Engineer: An arginine juts from a helix at this site on bacterial 6-carboxy-5,6,7,8-tetrahydropterin synthase, and our binder is a nanobody.

The target sequence is: MFEICVESHFCAAHRLNNYLGACENLHGHNFKVEVVVRCKKLNQIYIGIDFKELKKYLKEILSTLDHRYLNEIDYFSKTNPTSEMIAKYIFETLKPRIKDCMLYSVSVYETPTSKVTYTED

The starting binder is: QVQLVESGGGLVQAGGTLKLSCAASGSISSMSLLAWYRQAPGKQRELVASIYSDGVLIYADSVKGRFTISKDNAENTLYLRMNSLKPEDTAVYYCKAFLYEDDDDYTYWGQGTQVTVSS

Predicted complex (target, then binder):
């Protein structure tokens, strides 16, 4: 079993309603995103998935979040754009694009020291 | 540098149809993402529909079943066919192209075209 990891980042703002005495102020973050793919088999040149291709798929998704107020994005408009929901959105959007390997996890770092990881069993 | 120019906007009655075009000055076949956004007064631009590099299409829930995104690589043109238009679809519509190449990101926006849907 091989794990292939790529990372990227995006900048966005959000507001978290009704969160523990909720700060209703707009908050901007530089989010780091890590994606882990697991491959049992390698291709004819001994690669599970190309780093550049995986990072390209990730960057395409992040380009739709980057420099946005996340609360007004359709996916988040009925919920809150927590790090949990951001990780889940990226996972769900990326999953159908991963062939021949398994999308294992998406991690979202709201700060350098705080992350949420989403996975499906 | 890629220039994007939208056209096809205008005034239309509710239930009507419009087709927007986005002409690109360069090749769109190599773009990582092609998308339509819209901006209603007082709101940020919101994603309406997108084509990813592998051909996957994503639509906002508010337009699913009514709008169709497509492209013509030979004509370097992105399209948005809008059916069953509602007053809530009133906005300036923007074309976006995104390219990820050699660890660099490039984002291109059109100037926008107004769509007004009257009741």
């Amino acid at each position: 079993m091989f794990e292939i990891c790529v990372e990227s980042h995006f900048c966005a703002a959000h507001r978290l309603n009704n969160y523990l005495g909720a700060c209703e102020n707009l908050h901007g973050h530089n989010f780091k995103v890590e994606v882990v793919v697991r491959c049992k088999k390698l291709n004819q040149i001994y690669i599970g998935i190309d780093f550049k291709e995986l990072k390209k798929y990730l960057k395409e998704i992040l380009s739709t979040l980057d420099h946005r107020y996340l609360n007004e994005i359709d996916y988040f408009s009925k919920t809150n754009p927590t790090s949990e929901m951001i990780a889940k959105y990226i996972f769900e959007t990326l999953k159908p694009r991963i062939k021949d390997c398994m999308l294992y996890s998406v991690s979202v770092y709201e700060t350098p020291t705080s992350k949420v990881t989403y996975t499906e069993d | 540098q890629v220039q994007l120019v939208e056209s096809g906007g205008g005034l239309v009655q509710a239930g009507g149809t419009l087709k927007l075009s986005c002409a690109a000055s360069g090749s769109i076949s190599s773009m990582s993402l092609l998308a339509w956004y819209r901006q209603a007064p007082g709101k940020q631009r919101e994603l309406v529909a997108s084509i990813y590099s592998d051909g996957v299409l994503i639509y906002a829930d508010s337009v699913k079943g009514r709008f169709t995104i497509s492209k013509d690589n030979a004509e370097n043109t992105l399209y948005l066919r809008m059916n069953s238009l509602k007053p809530e679809d009133t906005a300036v519509y923007y074309c976006k192209a995104f390219l990820y190449e050699d660890d660099d990101d490039y984002t291109y926006w059109g100037q926008g075209t107004q769509v007004t849907v009257s009741s």

Analyst: That is target Arg97, with numbering sequential along each chain rather than by antibody convention. All structures are computed, and outcomes come from comparing predicted interfaces, not from measurement.

Engineer: Is S32E/F98G/Y100G on the binder an upgrade?

Analyst: No, a large predicted downgrade. The binder's CDR3 rings, Phe98 and Tyr100, cover a target helix from Lys55 to Ser63, and the variant has no reliable placement. Glycines probably strip that cover, while binder Glu32 may repel target Glu60.

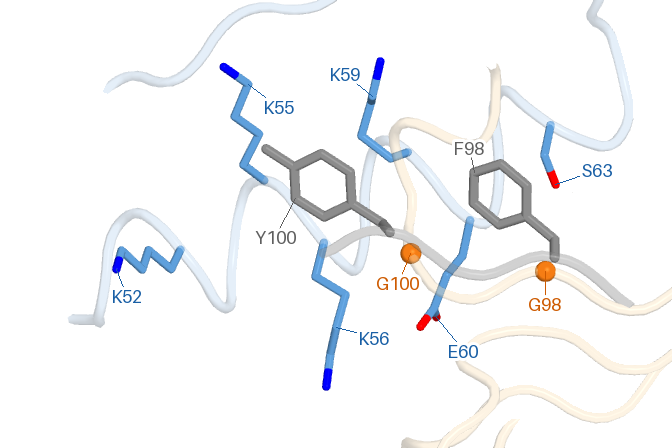
Y100G/F98G overlaid on the earlier pose near target Lys55, Lys59 and Glu60, with old side chains gray, new ones orange and target residues blue. Here and below, any dashes link polar atoms that lie close in one sampled model; only those that persist from model to model count as bonds in the text.

Engineer: Give a verdict on S32K/L33Y/S53D: tighter, looser or the same?

Analyst: Much looser, by prediction, with no dependable pose. Binder Ser53 originally hydrogen-bonds to target Glu60 and Arg97. Aspartate could suit the arginine yet repel the glutamate, and the two bulkier CDR1 residues may add crowding.

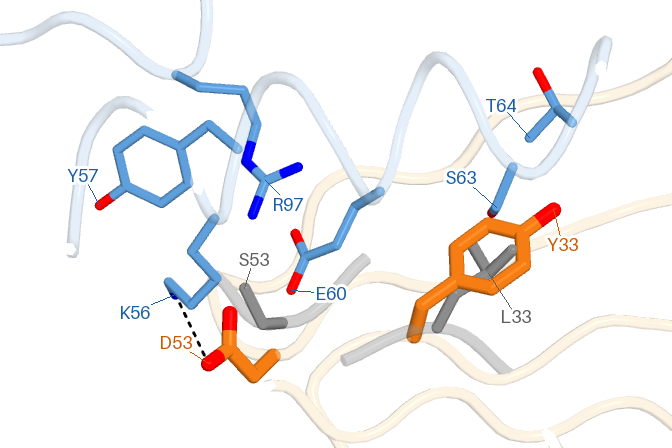
S53D/L33Y near target Glu60, Thr64 and Arg97.

Engineer: After Y52T/D54N/D104E, does it bind more or less avidly?

Analyst: Far less avidly, the prediction suggests, and its position is uncertain. Binder Tyr52 starts against target Ile61, Thr93 and Arg97, while binder Asp54 forms a salt bridge with that arginine. Losing ring and charge probably matters more than changing binder Asp104, which has no steady partner.

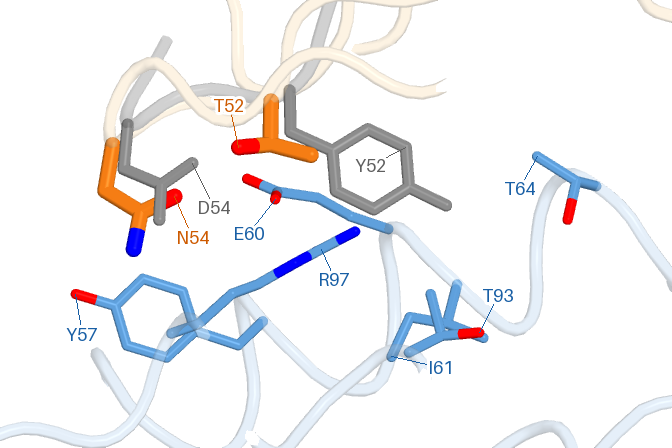
Y52T/D54N near target Ile61, Thr93 and Arg97.

Engineer: What does D54M/F98N/Y100Q do to affinity?

Analyst: It sharply reduces predicted affinity. No trustworthy pose emerges, but methionine cannot keep the salt bridge to target Arg97, and amides are presumably poor replacements for the two CDR3 rings.

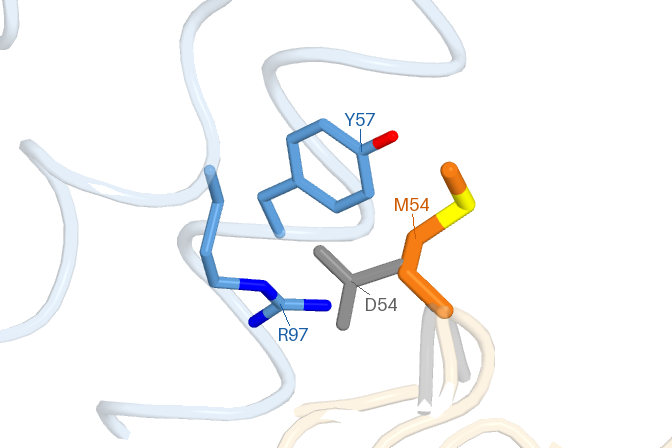
D54M overlaid on the earlier pose beside target Tyr57 and Arg97.

Engineer: Is the I58K/F98Y/D103G variant going to bind worse?

Analyst: No, it is predicted to bind better, and becomes the running best. Binder Ile58 has no steady contact, whereas Lys58 reaches target Tyr89 and Thr93, plausibly through its longer chain. Binder Tyr98 stays against target Glu60 and Ser63, and binder Ser53 gains a backbone hydrogen bond to that glutamate. D103G gives up a salt bridge to target Lys55. All three substitutions carry forward, though none can be credited alone.

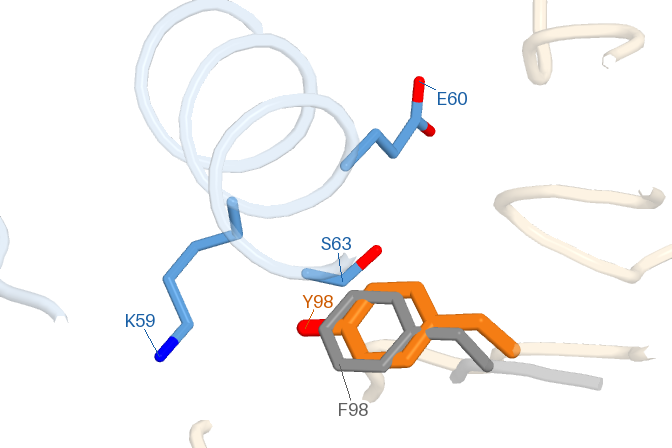
F98Y beside target Lys59, Glu60 and Ser63.

Engineer: Is D54H/V56A/K58Q an upgrade on that?

Analyst: No, a steep modelled downgrade. Binder His54 hydrogen-bonds to target Arg97 in place of the salt bridge, and binder Ala56 no longer reaches that arginine. Binder Gln58 only grazes target Tyr89 and Thr93, so the loss seems spread across CDR2.

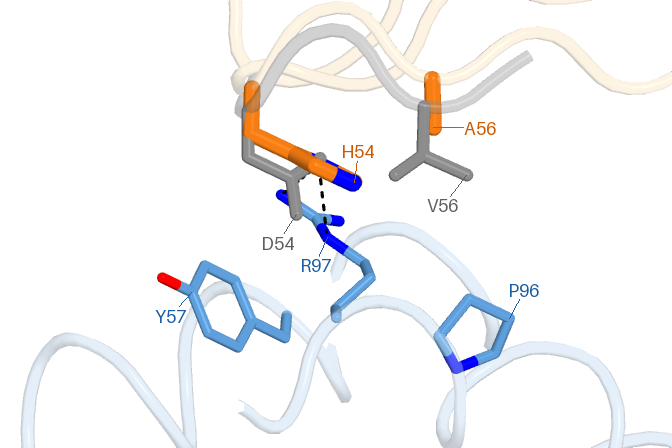
D54H/V56A near target Tyr57, Pro96 and Arg97.

Engineer: Your verdict on Y52R/D105W?

Analyst: Far looser in the prediction, with no settled placement. Binder Arg52 would bring positive charge beside target Arg97, and tryptophan removes the salt bridge from binder Asp105 to target Lys59. Either could hurt.

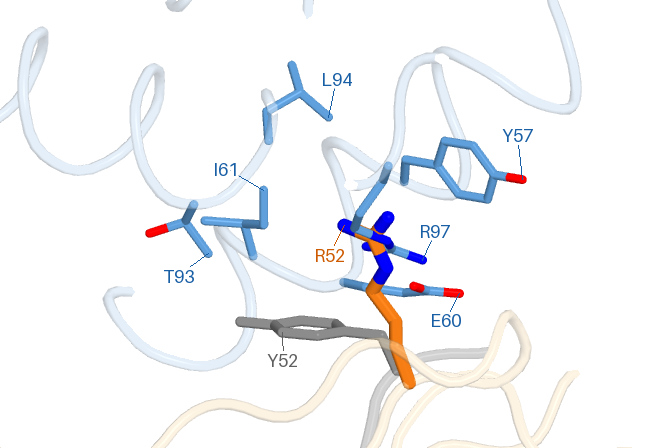
Y52R overlaid on the earlier pose near target Ile61, Thr93 and Arg97.

Engineer: With Y52V/S53T/Y98N, is binding more or less avid?

Analyst: Much less, as modelled, and the new contacts cannot be read. Valine and asparagine probably cover too little of the surface around target Ile61 and Ser63. Threonine keeps the hydroxyl of binder Ser53, though its methyl might crowd it.

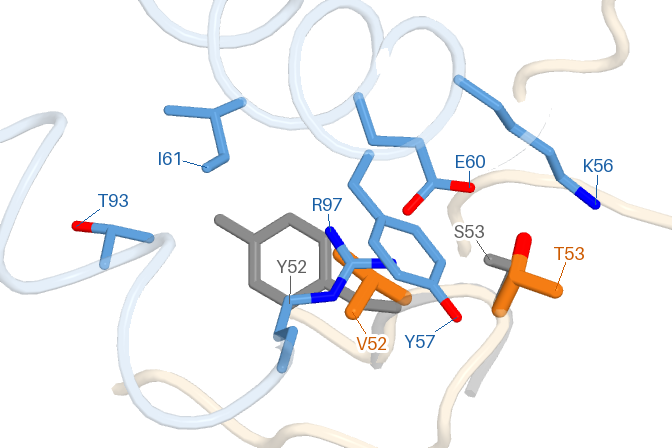
Y52V/S53T overlaid on the earlier pose near target Glu60, Ile61 and Arg97.

Engineer: How does Y52T/Y98F affect affinity?

Analyst: Computed affinity falls a long way. Binder Thr52 still touches target Glu60 and Arg97 but loses Ile61 and Thr93, and binder Ser53 loses its hydrogen bonds. New CDR3 contacts, including Phe98 against target Lys59, do not compensate. The ring at binder position 52 may both fill space and steady its neighbour.

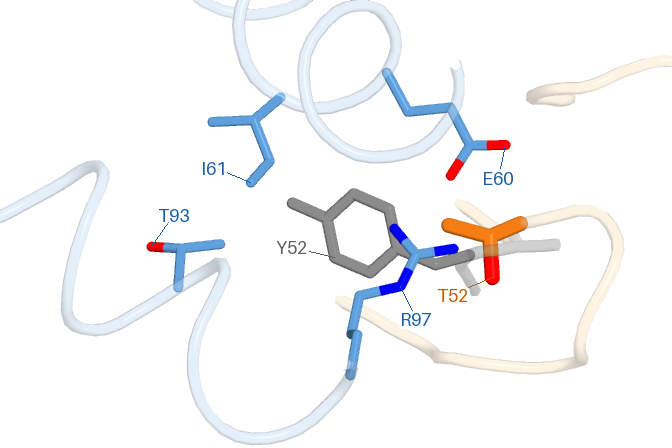
Y52T among target Glu60, Ile61, Thr93 and Arg97.

Engineer: Will Y52F/V56Y bind worse?

Analyst: No, better by prediction, so both substitutions join the running best. Binder Phe52 gives up target Glu60 but keeps Ile61, Thr93 and Arg97, suggesting the hydroxyl is dispensable. Binder Tyr56 spans target Pro96 and Arg97, where valine meets only the arginine. Aromatic faces suit both proline and arginine, which may explain the gain, although this round isolates neither substitution.

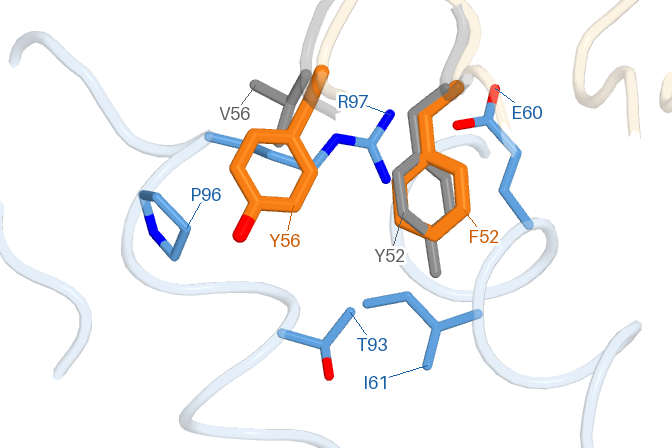
Y52F/V56Y near target Ile61, Thr93, Pro96 and Arg97.

Engineer: Is D54A/Y98F an upgrade?

Analyst: No, a predicted downgrade. Binder Ala54 loses the contact with target Tyr57 and the salt bridge to Arg97, although binder Ser53 gains a backbone hydrogen bond to that arginine. Binder Phe98 keeps the tyrosine's partners, so the missing aspartate is the likelier cause.

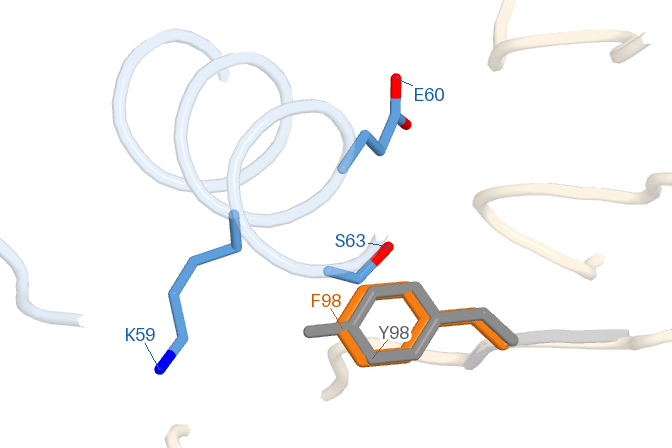
Y98F beside target Lys59, Glu60 and Ser63.

Engineer: F52K/Y98F: tighter, looser or the same?

Analyst: Much looser, as computed, with no credible docking position. Lysine would replace the ring against target Ile61 with a flexible chain whose charge probably sits badly beside target Arg97.

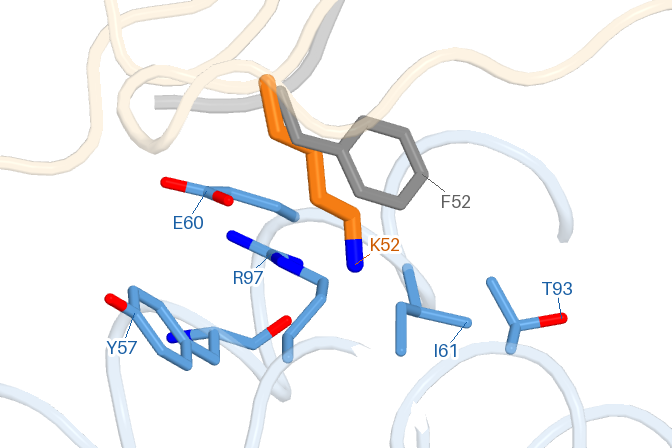
F52K overlaid on the earlier pose near target Ile61, Thr93 and Arg97.

Engineer: Does D54S/K58E bind more or less avidly?

Analyst: Far less avidly, by prediction. Binder Ser54 merely brushes target Tyr57 and Arg97, with no salt bridge. Binder Glu58 hydrogen-bonds to target Tyr89, where lysine lies along both Tyr89 and Thr93. That new bond apparently cannot repay the losses.

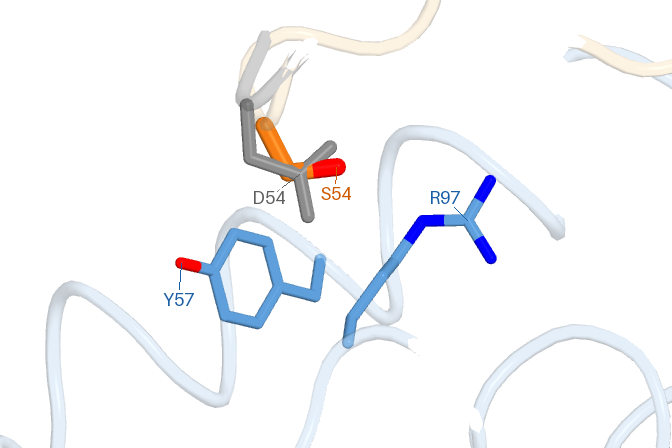
D54S beside target Tyr57 and Arg97.

Engineer: What happens to affinity with S32G/Y98V?

Analyst: It is expected to drop sharply. Binder Val98 loses the ring's contacts with target Lys59, Glu60 and Ser63, presumably for lack of reach. Binder Gly32 hardly meets target Glu60, which the serine rests against, and binder Ser53 loses its backbone hydrogen bond there.

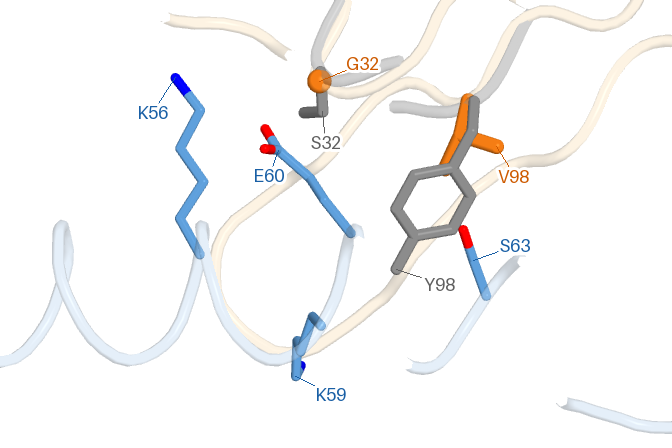
Y98V/S32G near target Lys59, Glu60 and Ser63.

Engineer: Is L33I/Y56K going to bind worse?

Analyst: Yes, far worse in the prediction. Binder Ile33 meets target Glu60 more fully than leucine does, but binder Lys56 only skims target Pro96 and Arg97, perhaps repelled by the arginine. Binder Ser53, Asp54 and Tyr98 also lose contacts.

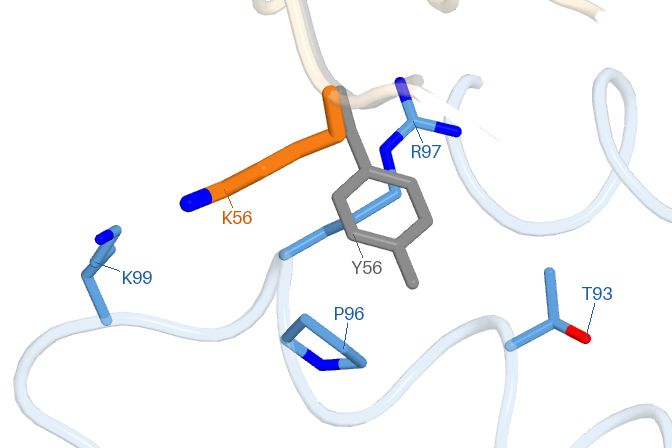
Y56K near target Thr93, Pro96, Arg97 and Lys99.

Engineer: Would Y56K/Y98D be an upgrade?

Analyst: No, a large computed downgrade, with the pose unresolved. Both substitutions trade a ring for a possible charge conflict: binder Lys56 near target Arg97, and binder Asp98 near target Glu60.

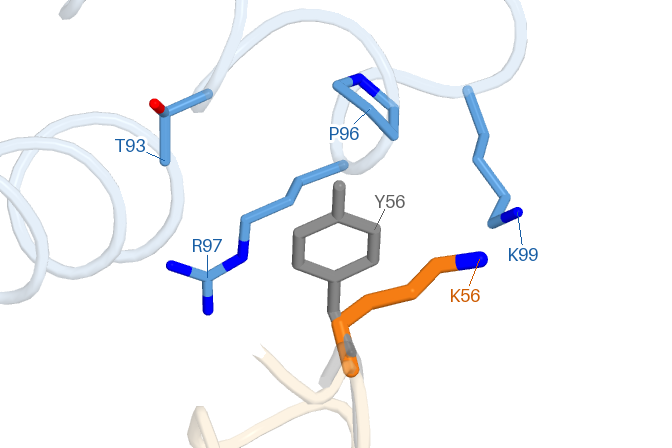
Y56K beside target Pro96, Arg97 and Lys99.

Engineer: And the verdict on Y56V/Y98F?

Analyst: Looser, as modelled. Binder Val56 keeps target Arg97 but loses Pro96, while binder Phe98 retains the same partners. That suggests covering the proline helps, though the hydroxyl of binder Tyr98 may contribute too.

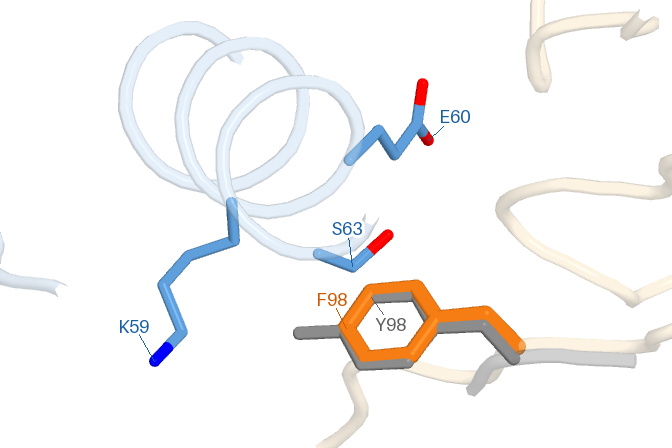
Y98F near target Lys59, Glu60 and Ser63.

Engineer: After L33Q/F52V, is binding more or less avid?

Analyst: Much less, the prediction suggests, and no convincing pose appears. Valine probably cannot span target Ile61, Thr93 and Arg97 as binder Phe52 does. Binder Leu33 has only glancing contacts, so the glutamine's share is unclear.

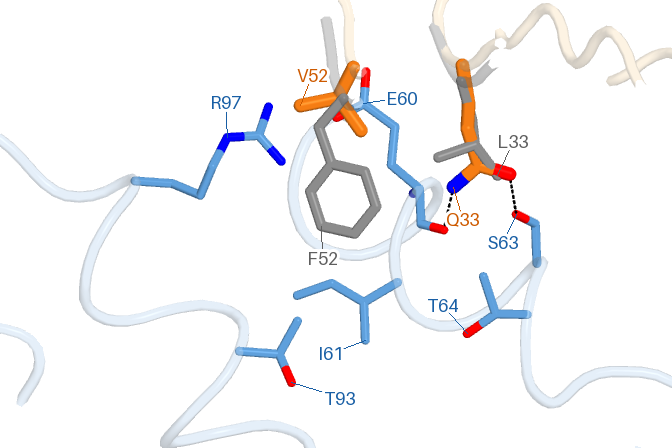
F52V/L33Q near target Ile61, Thr64, Thr93 and Arg97.

Engineer: Which design is best overall?

Analyst: The one carrying Y52F/V56Y/I58K/F98Y/D103G. It is predicted to bind far better than the start, with moderate confidence in its interface.

Its sequence is: QVQLVESGGGLVQAGGTLKLSCAASGSISSMSLLAWYRQAPGKQRELVASIFSDGYLKYADSVKGRFTISKDNAENTLYLRMNSLKPEDTAVYYCKAYLYEDGDDYTYWGQGTQVTVSS

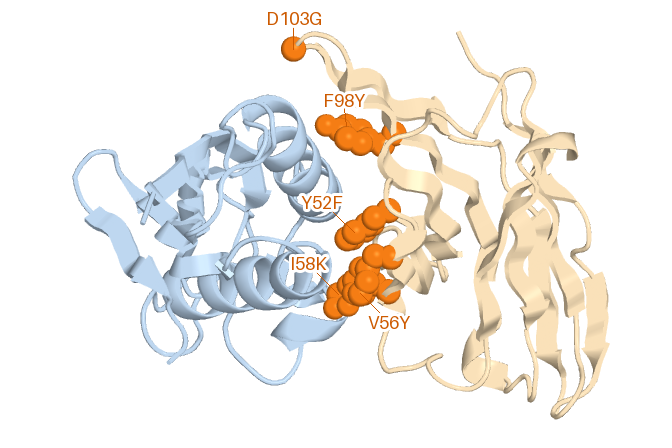
The whole final complex, with the target pale blue, the binder pale orange and side chains that differ from the start as orange spheres.

Engineer: What does this target want from a binder?

Analyst: Every round combines substitutions, so individual preferences are inferred. The predictions favor a CDR2 built around target Arg97: an aromatic ring at binder position 52 that also reaches target Ile61 and Thr93, aspartate at 54 for the salt bridge, and tyrosine at 56 over target Pro96. Alongside them, binder Ser53 hydrogen-bonds to target Glu60, and binder Lys58 lies against target Tyr89.

In CDR3, they favor a ring at binder position 98, possibly tyrosine over phenylalanine, across target Lys59, Glu60 and Ser63. Binder Tyr100 and Asp105 seem worth keeping on thinner evidence, while binder Asp103 appears expendable. They disfavor replacing the rings with small side chains, neutralizing binder Asp54, putting positive charge at binder positions 52 or 56, and placing acids beside target Glu60.